Review of a minibinder series against an Arm DNA-binding domain

A phenylalanine on a strand of the target marked this site, where small and nonpolar strand residues met a helix carrying several charges. The target was an Arm DNA-binding domain-containing protein from Pseudomonadota, and the binder was a helical minibinder of 92 residues. All structures and effects on binding were computed with a model, not measured.

Target sequence: MLTDLQVRKLGPAEKPYKASDSAGLYLQVTPSGSKLWRMKYRFGGKEKLLSFGAYPEVSLSDARRVRDDTTQAETHPNRETRYIYGRRARG

Starting binder: SAEEEARALGNPAGLMARLARILEELIERYRGHPRAVRRLERALREVLRLIRRYRRVEAEEDPDQALLARLQRRVFRIYLEGRKVADEARRQ

In the starting model, the binder's fourth helix laid F76 against that phenylalanine, target F52, along with target L50 and V66. Binder L80 followed a turn later, and the second helix brought L15, R18 and L19 to target T70. Each round mutated the parent sequence, meaning the best design up to that point, and the variant replaced it only if it ranked higher.

Round 1. Were the binder to take on D87->E, the predicted result would be essentially no change in binding. On the fourth helix, D87 had formed a salt bridge with target R65, whereas the longer glutamate found no steady partner. The pose shifted, separating binder R77 from target E57 and bringing binder L19 against target D69. Neither salt bridge appeared essential, and the parent sequence stayed.

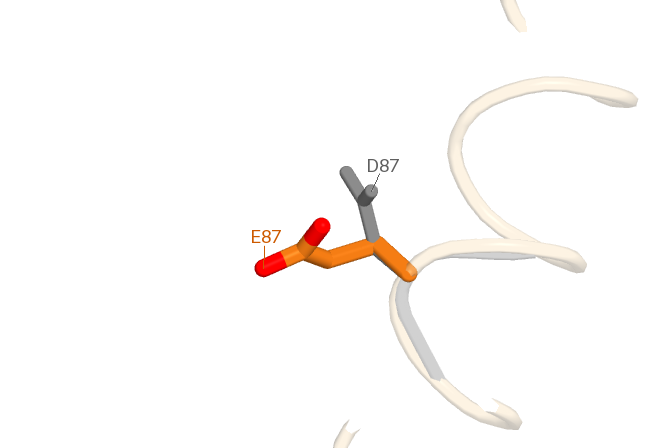
D87->E, with the old binder laid onto the new pose, the old side chain gray and the new one orange; target residues, blue in close-ups, were too distant to draw. Throughout, dashed lines are the polar contacts of just the one model drawn; the discussion ignores those that don't recur across predictions.

Round 2. The predicted consequence of R18->E/L80->V for complex formation was a loss. In the parent sequence, R18 on the second helix had rested on target T70, and L80 on the fourth had lain against target D62, R65 and V66. The variant could not be placed reliably, so neither the charge reversal nor the shorter side chain could be singled out. Both were dropped.

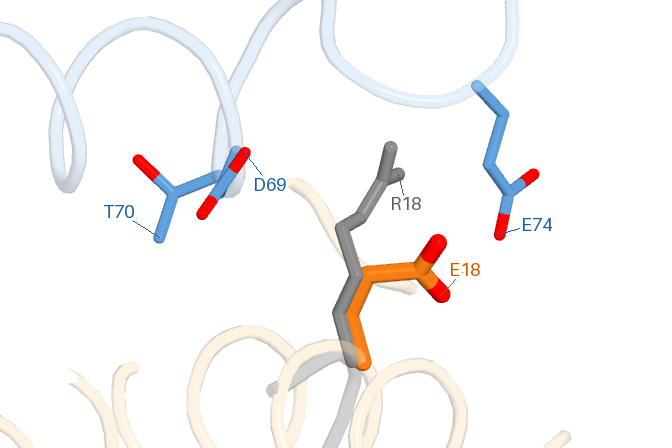
R18->E, laid onto the earlier pose, with target D69, T70 and E74.

Round 3. The modelled interaction between the target and the L80->K variant suffered, and leucine was kept. Again no dependable pose emerged. Leucine had covered target V66 and lain alongside D62 and R65, so a plausible reading was that this patch suited a compact nonpolar group better than a flexible, charged one.

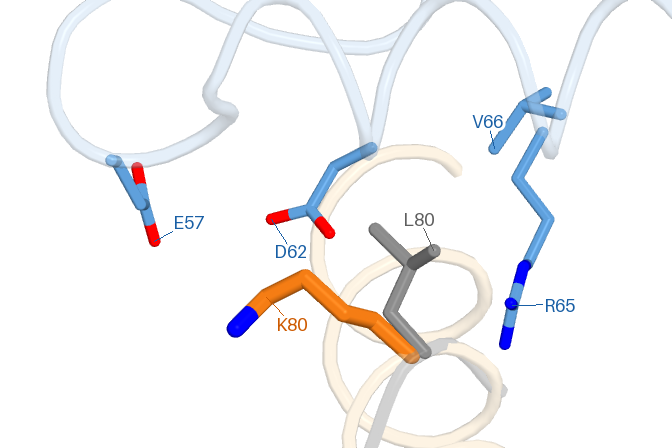
L80->K, laid onto the earlier pose, with target E57, D62, R65 and V66.

Round 4. Versus the parent sequence, R29->V was predicted to bind about equally well. The arginine, on the second helix, had made no lasting contact, while valine met target I84 in a shifted pose. This small nonpolar contact seemed to add little, and the mutation was not kept.

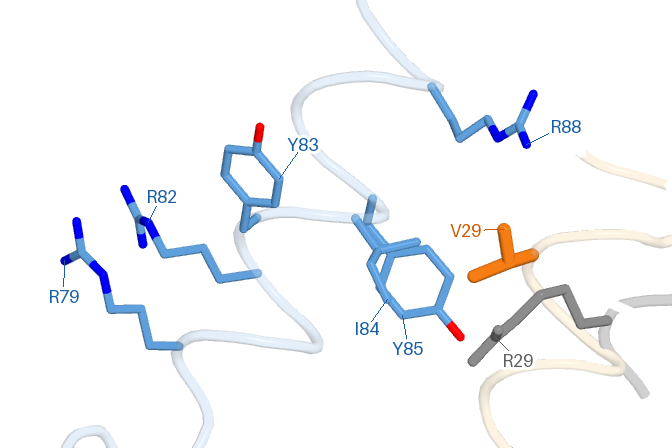
R29->V near target R82, Y83, I84 and Y85.

Round 5. With R18->S, the binder was expected to hold the target about as strongly as before. Serine gave up the arginine's contact with target T70 and only grazed A73, and binder L19 also left T70 as the pose moved. The parent sequence stayed, although a long, positive side chain at position 18 appeared dispensable in this background.

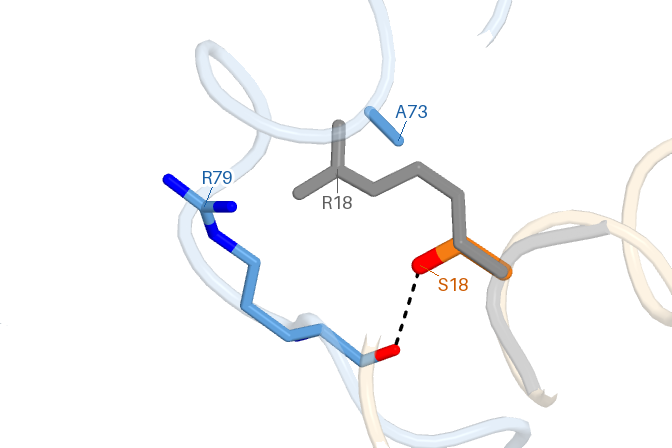
R18->S, with the old binder laid onto the new pose, beside target A73 and R79.

Round 6. The computation for L80->H gave weaker binding, and the mutation was discarded. With no trustworthy pose, the new contacts were unknown. Histidine is flatter and more polar than leucine, and it probably made a poorer cover for target V66, in keeping with the result for lysine.

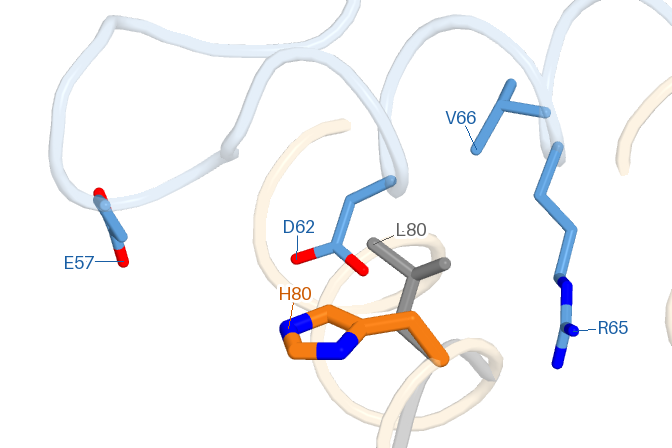
L80->H, laid onto the earlier pose, with target E57, D62, R65 and V66.

Round 7. Were R73->I introduced, the predicted result would be a large improvement in binding. On the fourth helix, arginine had lain against target G53, while isoleucine covered both S51 and G53. The pose shifted, and binder L19 gained target D69. Such small residues leave the face of a strand exposed, and a branched nonpolar side chain probably fitted it more closely than a long, charged one. This variant became the parent sequence.

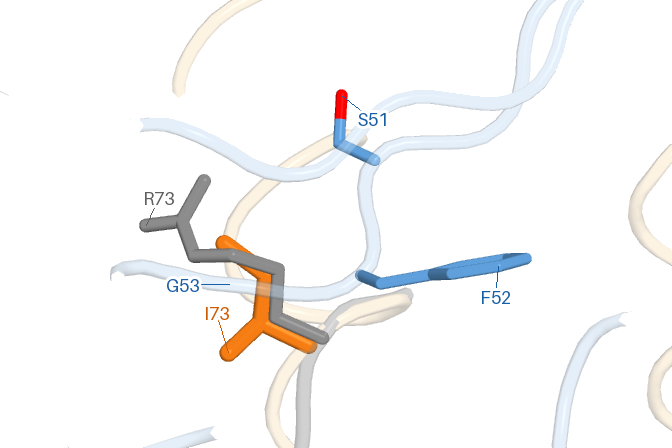
R73->I, with the old binder laid onto the new pose, beside target S51, F52 and G53.

Round 8. For N11->Y/R18->N, the modelled effect on complex formation was a large loss. In the binder's first loop, tyrosine settled against target Y41 and F43, which N11 had only brushed. Binder N18 kept the arginine's hydrogen bond to the backbone of target T70 but leaned on A73 in place of T70 and Q72. In the shifted pose, binder A17 and R21 gained contacts, while binder P12 left target L50 and binder I73 left target S51. Loosening at the strand may have outweighed the gains, but neither mutation was isolated, and both were dropped.

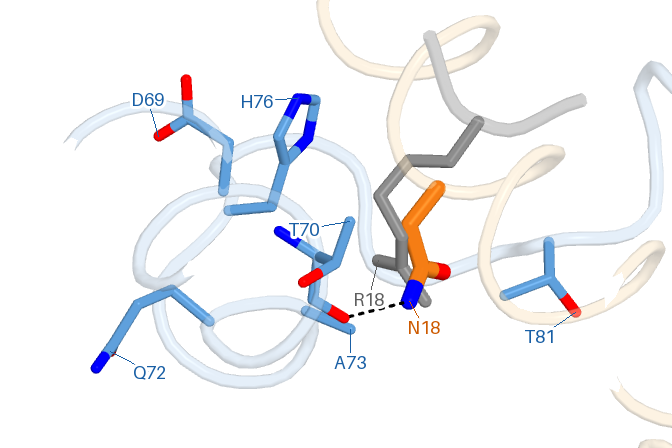
R18->N with target D69, T70, Q72 and A73.

Round 9. The predicted interaction between the target and the A69->E variant benefited. Alanine, on the fourth helix, had scarcely reached target S51. With a shift in pose, glutamate lay against that serine, hydrogen-bonded to it and formed a salt bridge with target R38. Its length and charge apparently suited these polar strand residues, and it joined I73 in the parent sequence.

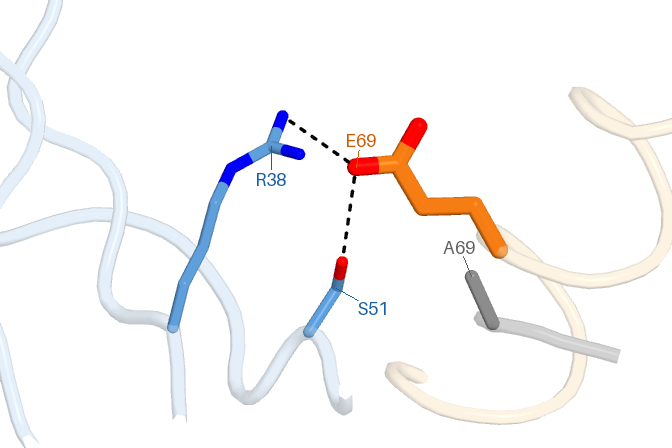
A69->E with target R38 and S51.

Round 10. Against the parent sequence, A6->G/Y79->L was predicted to bind worse. Position 6, on the first helix, only skimmed target F43 in either form. On the fourth helix, Y79 had touched and hydrogen-bonded to target D69, whereas leucine held no steady contact. As the pose moved, binder I73 gained target F52 and binder L19 lost target T70. The missing hydrogen bond was a plausible cause, but glycine can also destabilize a helix. Neither mutation was kept.

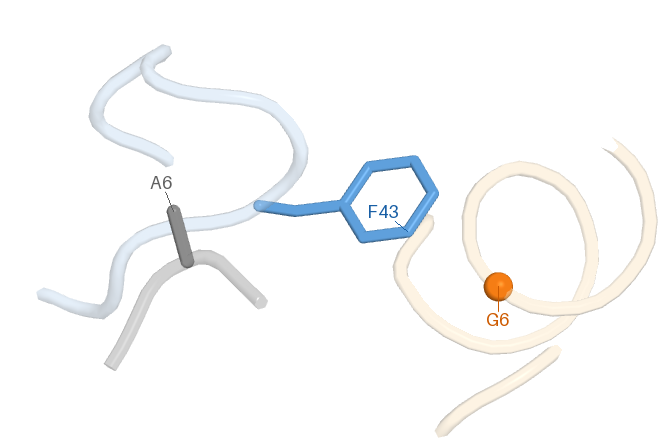
A6->G, with the old binder laid onto the new pose, beside target F43.

Round 11. Once mutated by Q72->I, the binder was expected to bind far less strongly, so glutamine stayed. Both side chains reached from the fourth helix to target L50, but isoleucine could not replace the hydrogen bond to the backbone of target S51. The pose shifted, binder E69 lost its salt bridge with target R38, and binder L19 left target D69 and T70. The glutamine amide probably held the helix in register with the strand.

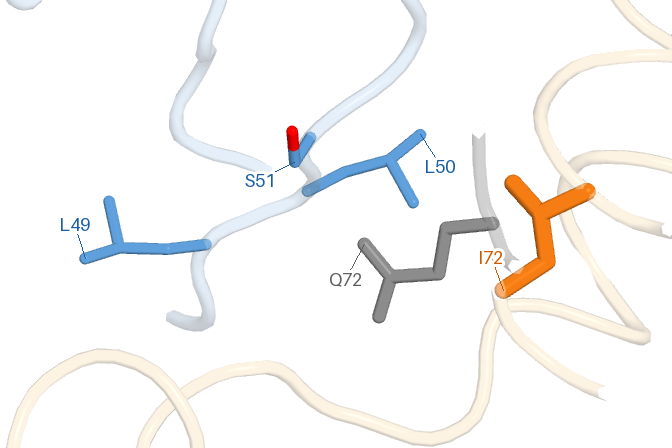
Q72->I with target L49, L50 and S51.

Round 12. The computed outcome for L9->P/N11->S was tighter binding. In the first loop, L9 had lacked a steady partner, while proline lay against target P77 and N78. Serine, like asparagine, only brushed target Y41 and F43. The new pose also brought binder A8 to target F43, and binder E24 to target T81 and the backbone of R82. Proline may have stiffened the loop in a useful shape, though the credit belonged to the pair. Both entered the parent sequence.

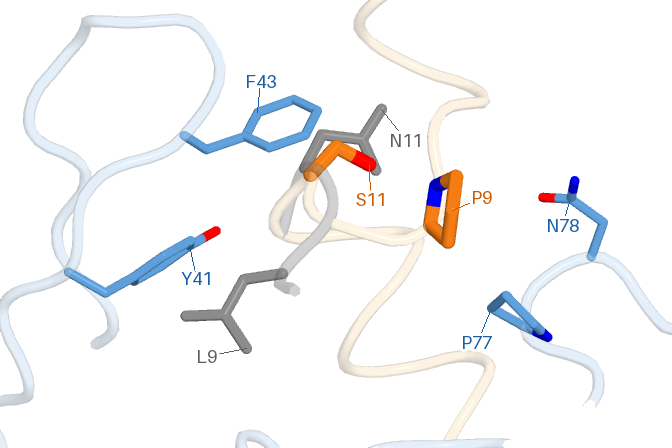
L9->P/N11->S, with the old binder laid onto the new pose, beside target Y41, F43, P77 and N78.

Round 13. Were the binder to carry R83->L, predicted binding would be about unchanged. Leucine kept the fourth helix in contact with target R65 and removed a close pairing of positive charges. However, the pose shifted, binder E24 lost target T81 and R82, and binder L44 lost target Y83. These effects may have cancelled, or each may have been small. The parent sequence stood.

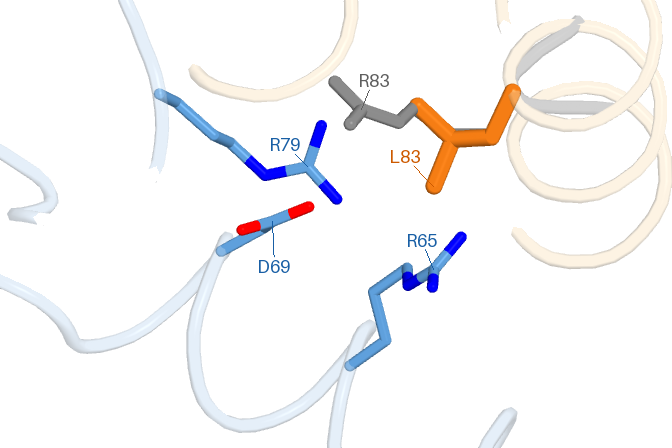
R83->L, with the old binder laid onto the new pose, beside target R65, D69 and R79.

Round 14. I73->V made no appreciable difference to modelled complex formation. Valine covered target S51 and G53 just as isoleucine had, suggesting that a branched nonpolar group was enough and the extra carbon mattered little. Isoleucine was retained.

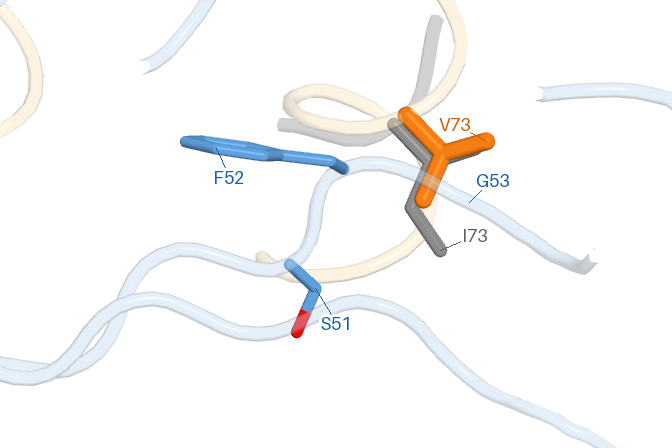
I73->V with target S51, F52 and G53.

Round 15. The computed interaction between the target and the R83->M variant was essentially unaffected. Methionine lay against target R65 without the arginine's like charge, and elsewhere binder E5 gained a salt bridge with target K46. Since neither leucine nor methionine had helped, the repulsion probably cost little. R83 stayed.

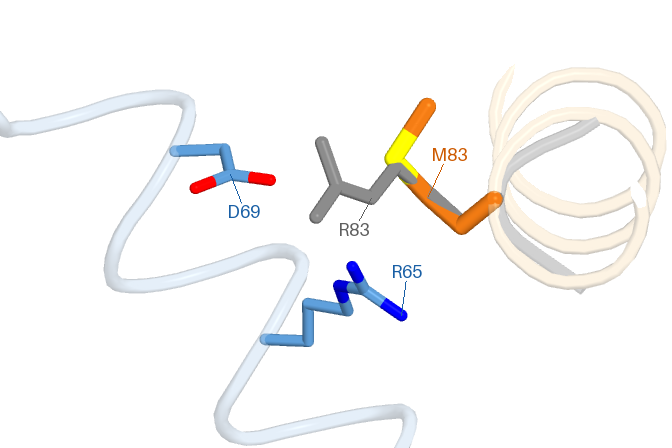
R83->M with target R65 and D69.

Round 16. Compared with the parent sequence, E41->Y/L80->Y was predicted to bind far worse. On the third helix, Y41 lost the contact that E41 had made with target Y83. Binder Y80 kept target D62 and V66 but left R65, reaching V58 and hydrogen-bonding to the backbone of E57. Binder E5 gained a salt bridge with target K46, while binder R18 and E24 lost contacts along the target's long loop. The ring may have been too bulky for the leucine's place, but the mutations were not separated. Both were dropped.

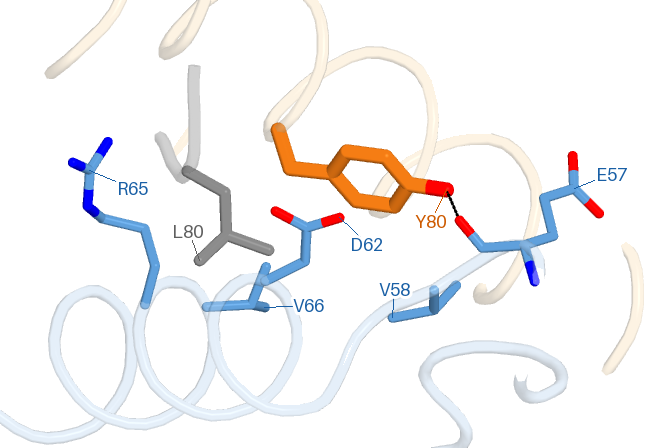
L80->Y with target E57, V58, D62, R65 and V66.

Round 17. With L15->R, the binder was expected to bind about as strongly as before. On the second helix, arginine preserved the leucine's contacts with target Y41 and T70, added L50 and hydrogen-bonded to T71. Meanwhile, binder R18 lost its packing and salt bridge with target E74. The arginine's aliphatic stem seemed able to stand in for leucine, without net benefit, and L15 remained.

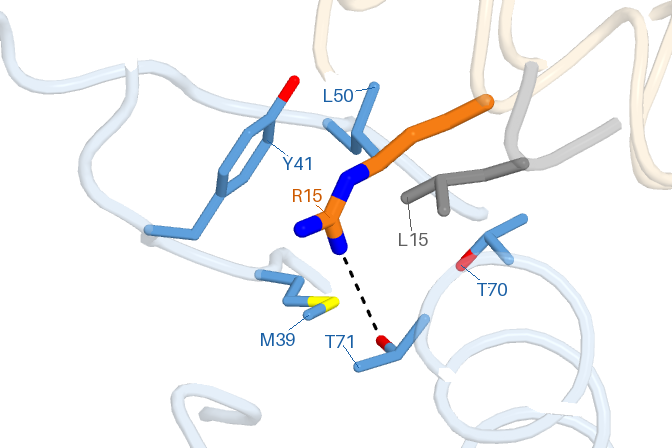
L15->R with target M39, Y41, L50, T70 and T71.

Round 18. The computation for A6->E/S11->G returned weaker binding. Binder E6 made a salt bridge with target K48 where alanine had had no steady contact, and G11 stayed as marginal as serine. In the shifted pose, however, binder G10 lost its backbone hydrogen bond to target Y41, and binder R18 parted from target E74. A second consecutive glycine may have loosened the loop, or the new salt bridge may have drawn it aside. Neither mutation was carried forward.

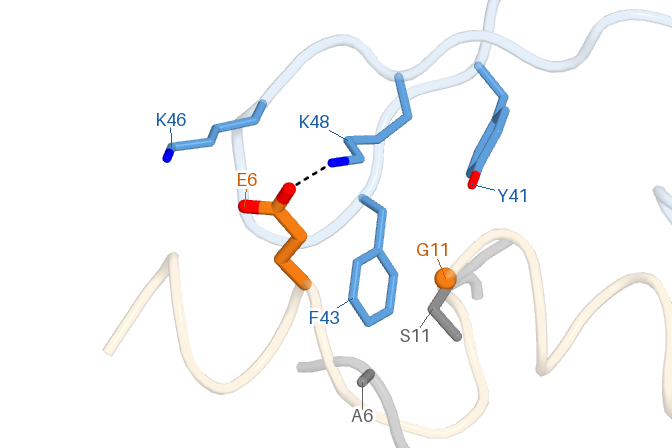
A6->E/S11->G, with the old binder laid onto the new pose, beside target Y41, F43, K46 and K48.

Round 19. Were the binder to take on R45->F, the model indicated no real change in binding. On the third helix, arginine had hardly reached target Y85, while phenylalanine rested against it. An aromatic contact with this possibly mobile loop seemed worth little, and the parent sequence was kept.

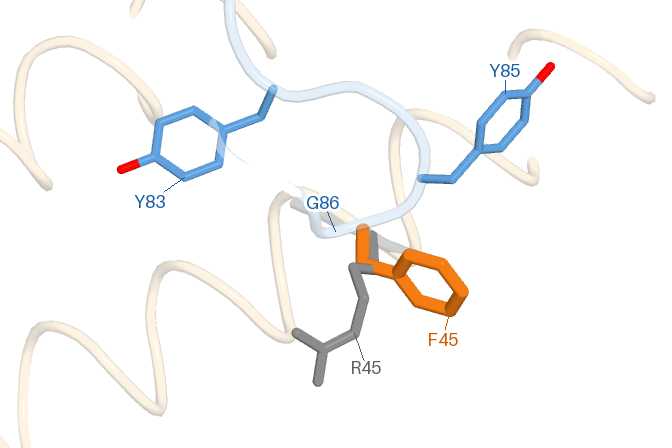
R45->F with target Y83, Y85 and G86.

The highest-ranked design was the variant from round 12, carrying L9->P/N11->S/A69->E/R73->I. It was predicted to bind far better than the start, and its interface was modelled with confidence.

Final binder: SAEEEARAPGSPAGLMARLARILEELIERYRGHPRAVRRLERALREVLRLIRRYRRVEAEEDPDQALLERLQIRVFRIYLEGRKVADEARRQ

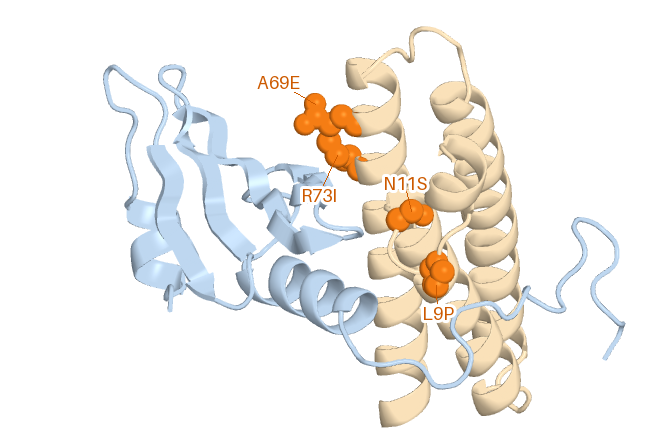
The whole final complex, with the target pale blue, the binder pale orange and the side chains that differed from the start as orange spheres.

Above all, the predictions favored a fourth helix closely matched to the target's strand from L50 to G53. That meant glutamate at binder position 69 for target R38 and S51, glutamine at 72 for the backbone of target S51, and isoleucine or valine at 73 over target S51 and G53. Binder F76 spanned the target's strand and helix but was never varied. At binder position 80, leucine was preferred: lysine and histidine each lowered predicted binding, and valine and tyrosine appeared only in pairs that ranked lower.

With less certainty, because the evidence came from paired mutations, the predictions favored binder Y79 against target D69, and a first loop with P9 and S11 that kept the G10 backbone bonded to target Y41. Binder positions 15, 18, 29, 45, 83 and 87 each accepted a single substitution with little predicted effect, so an added contact was not in itself a gain. The changes to avoid were removing the hydrogen bond at position 72, placing polar or charged side chains at 80 and, more tentatively, adding glycine in or near the first loop.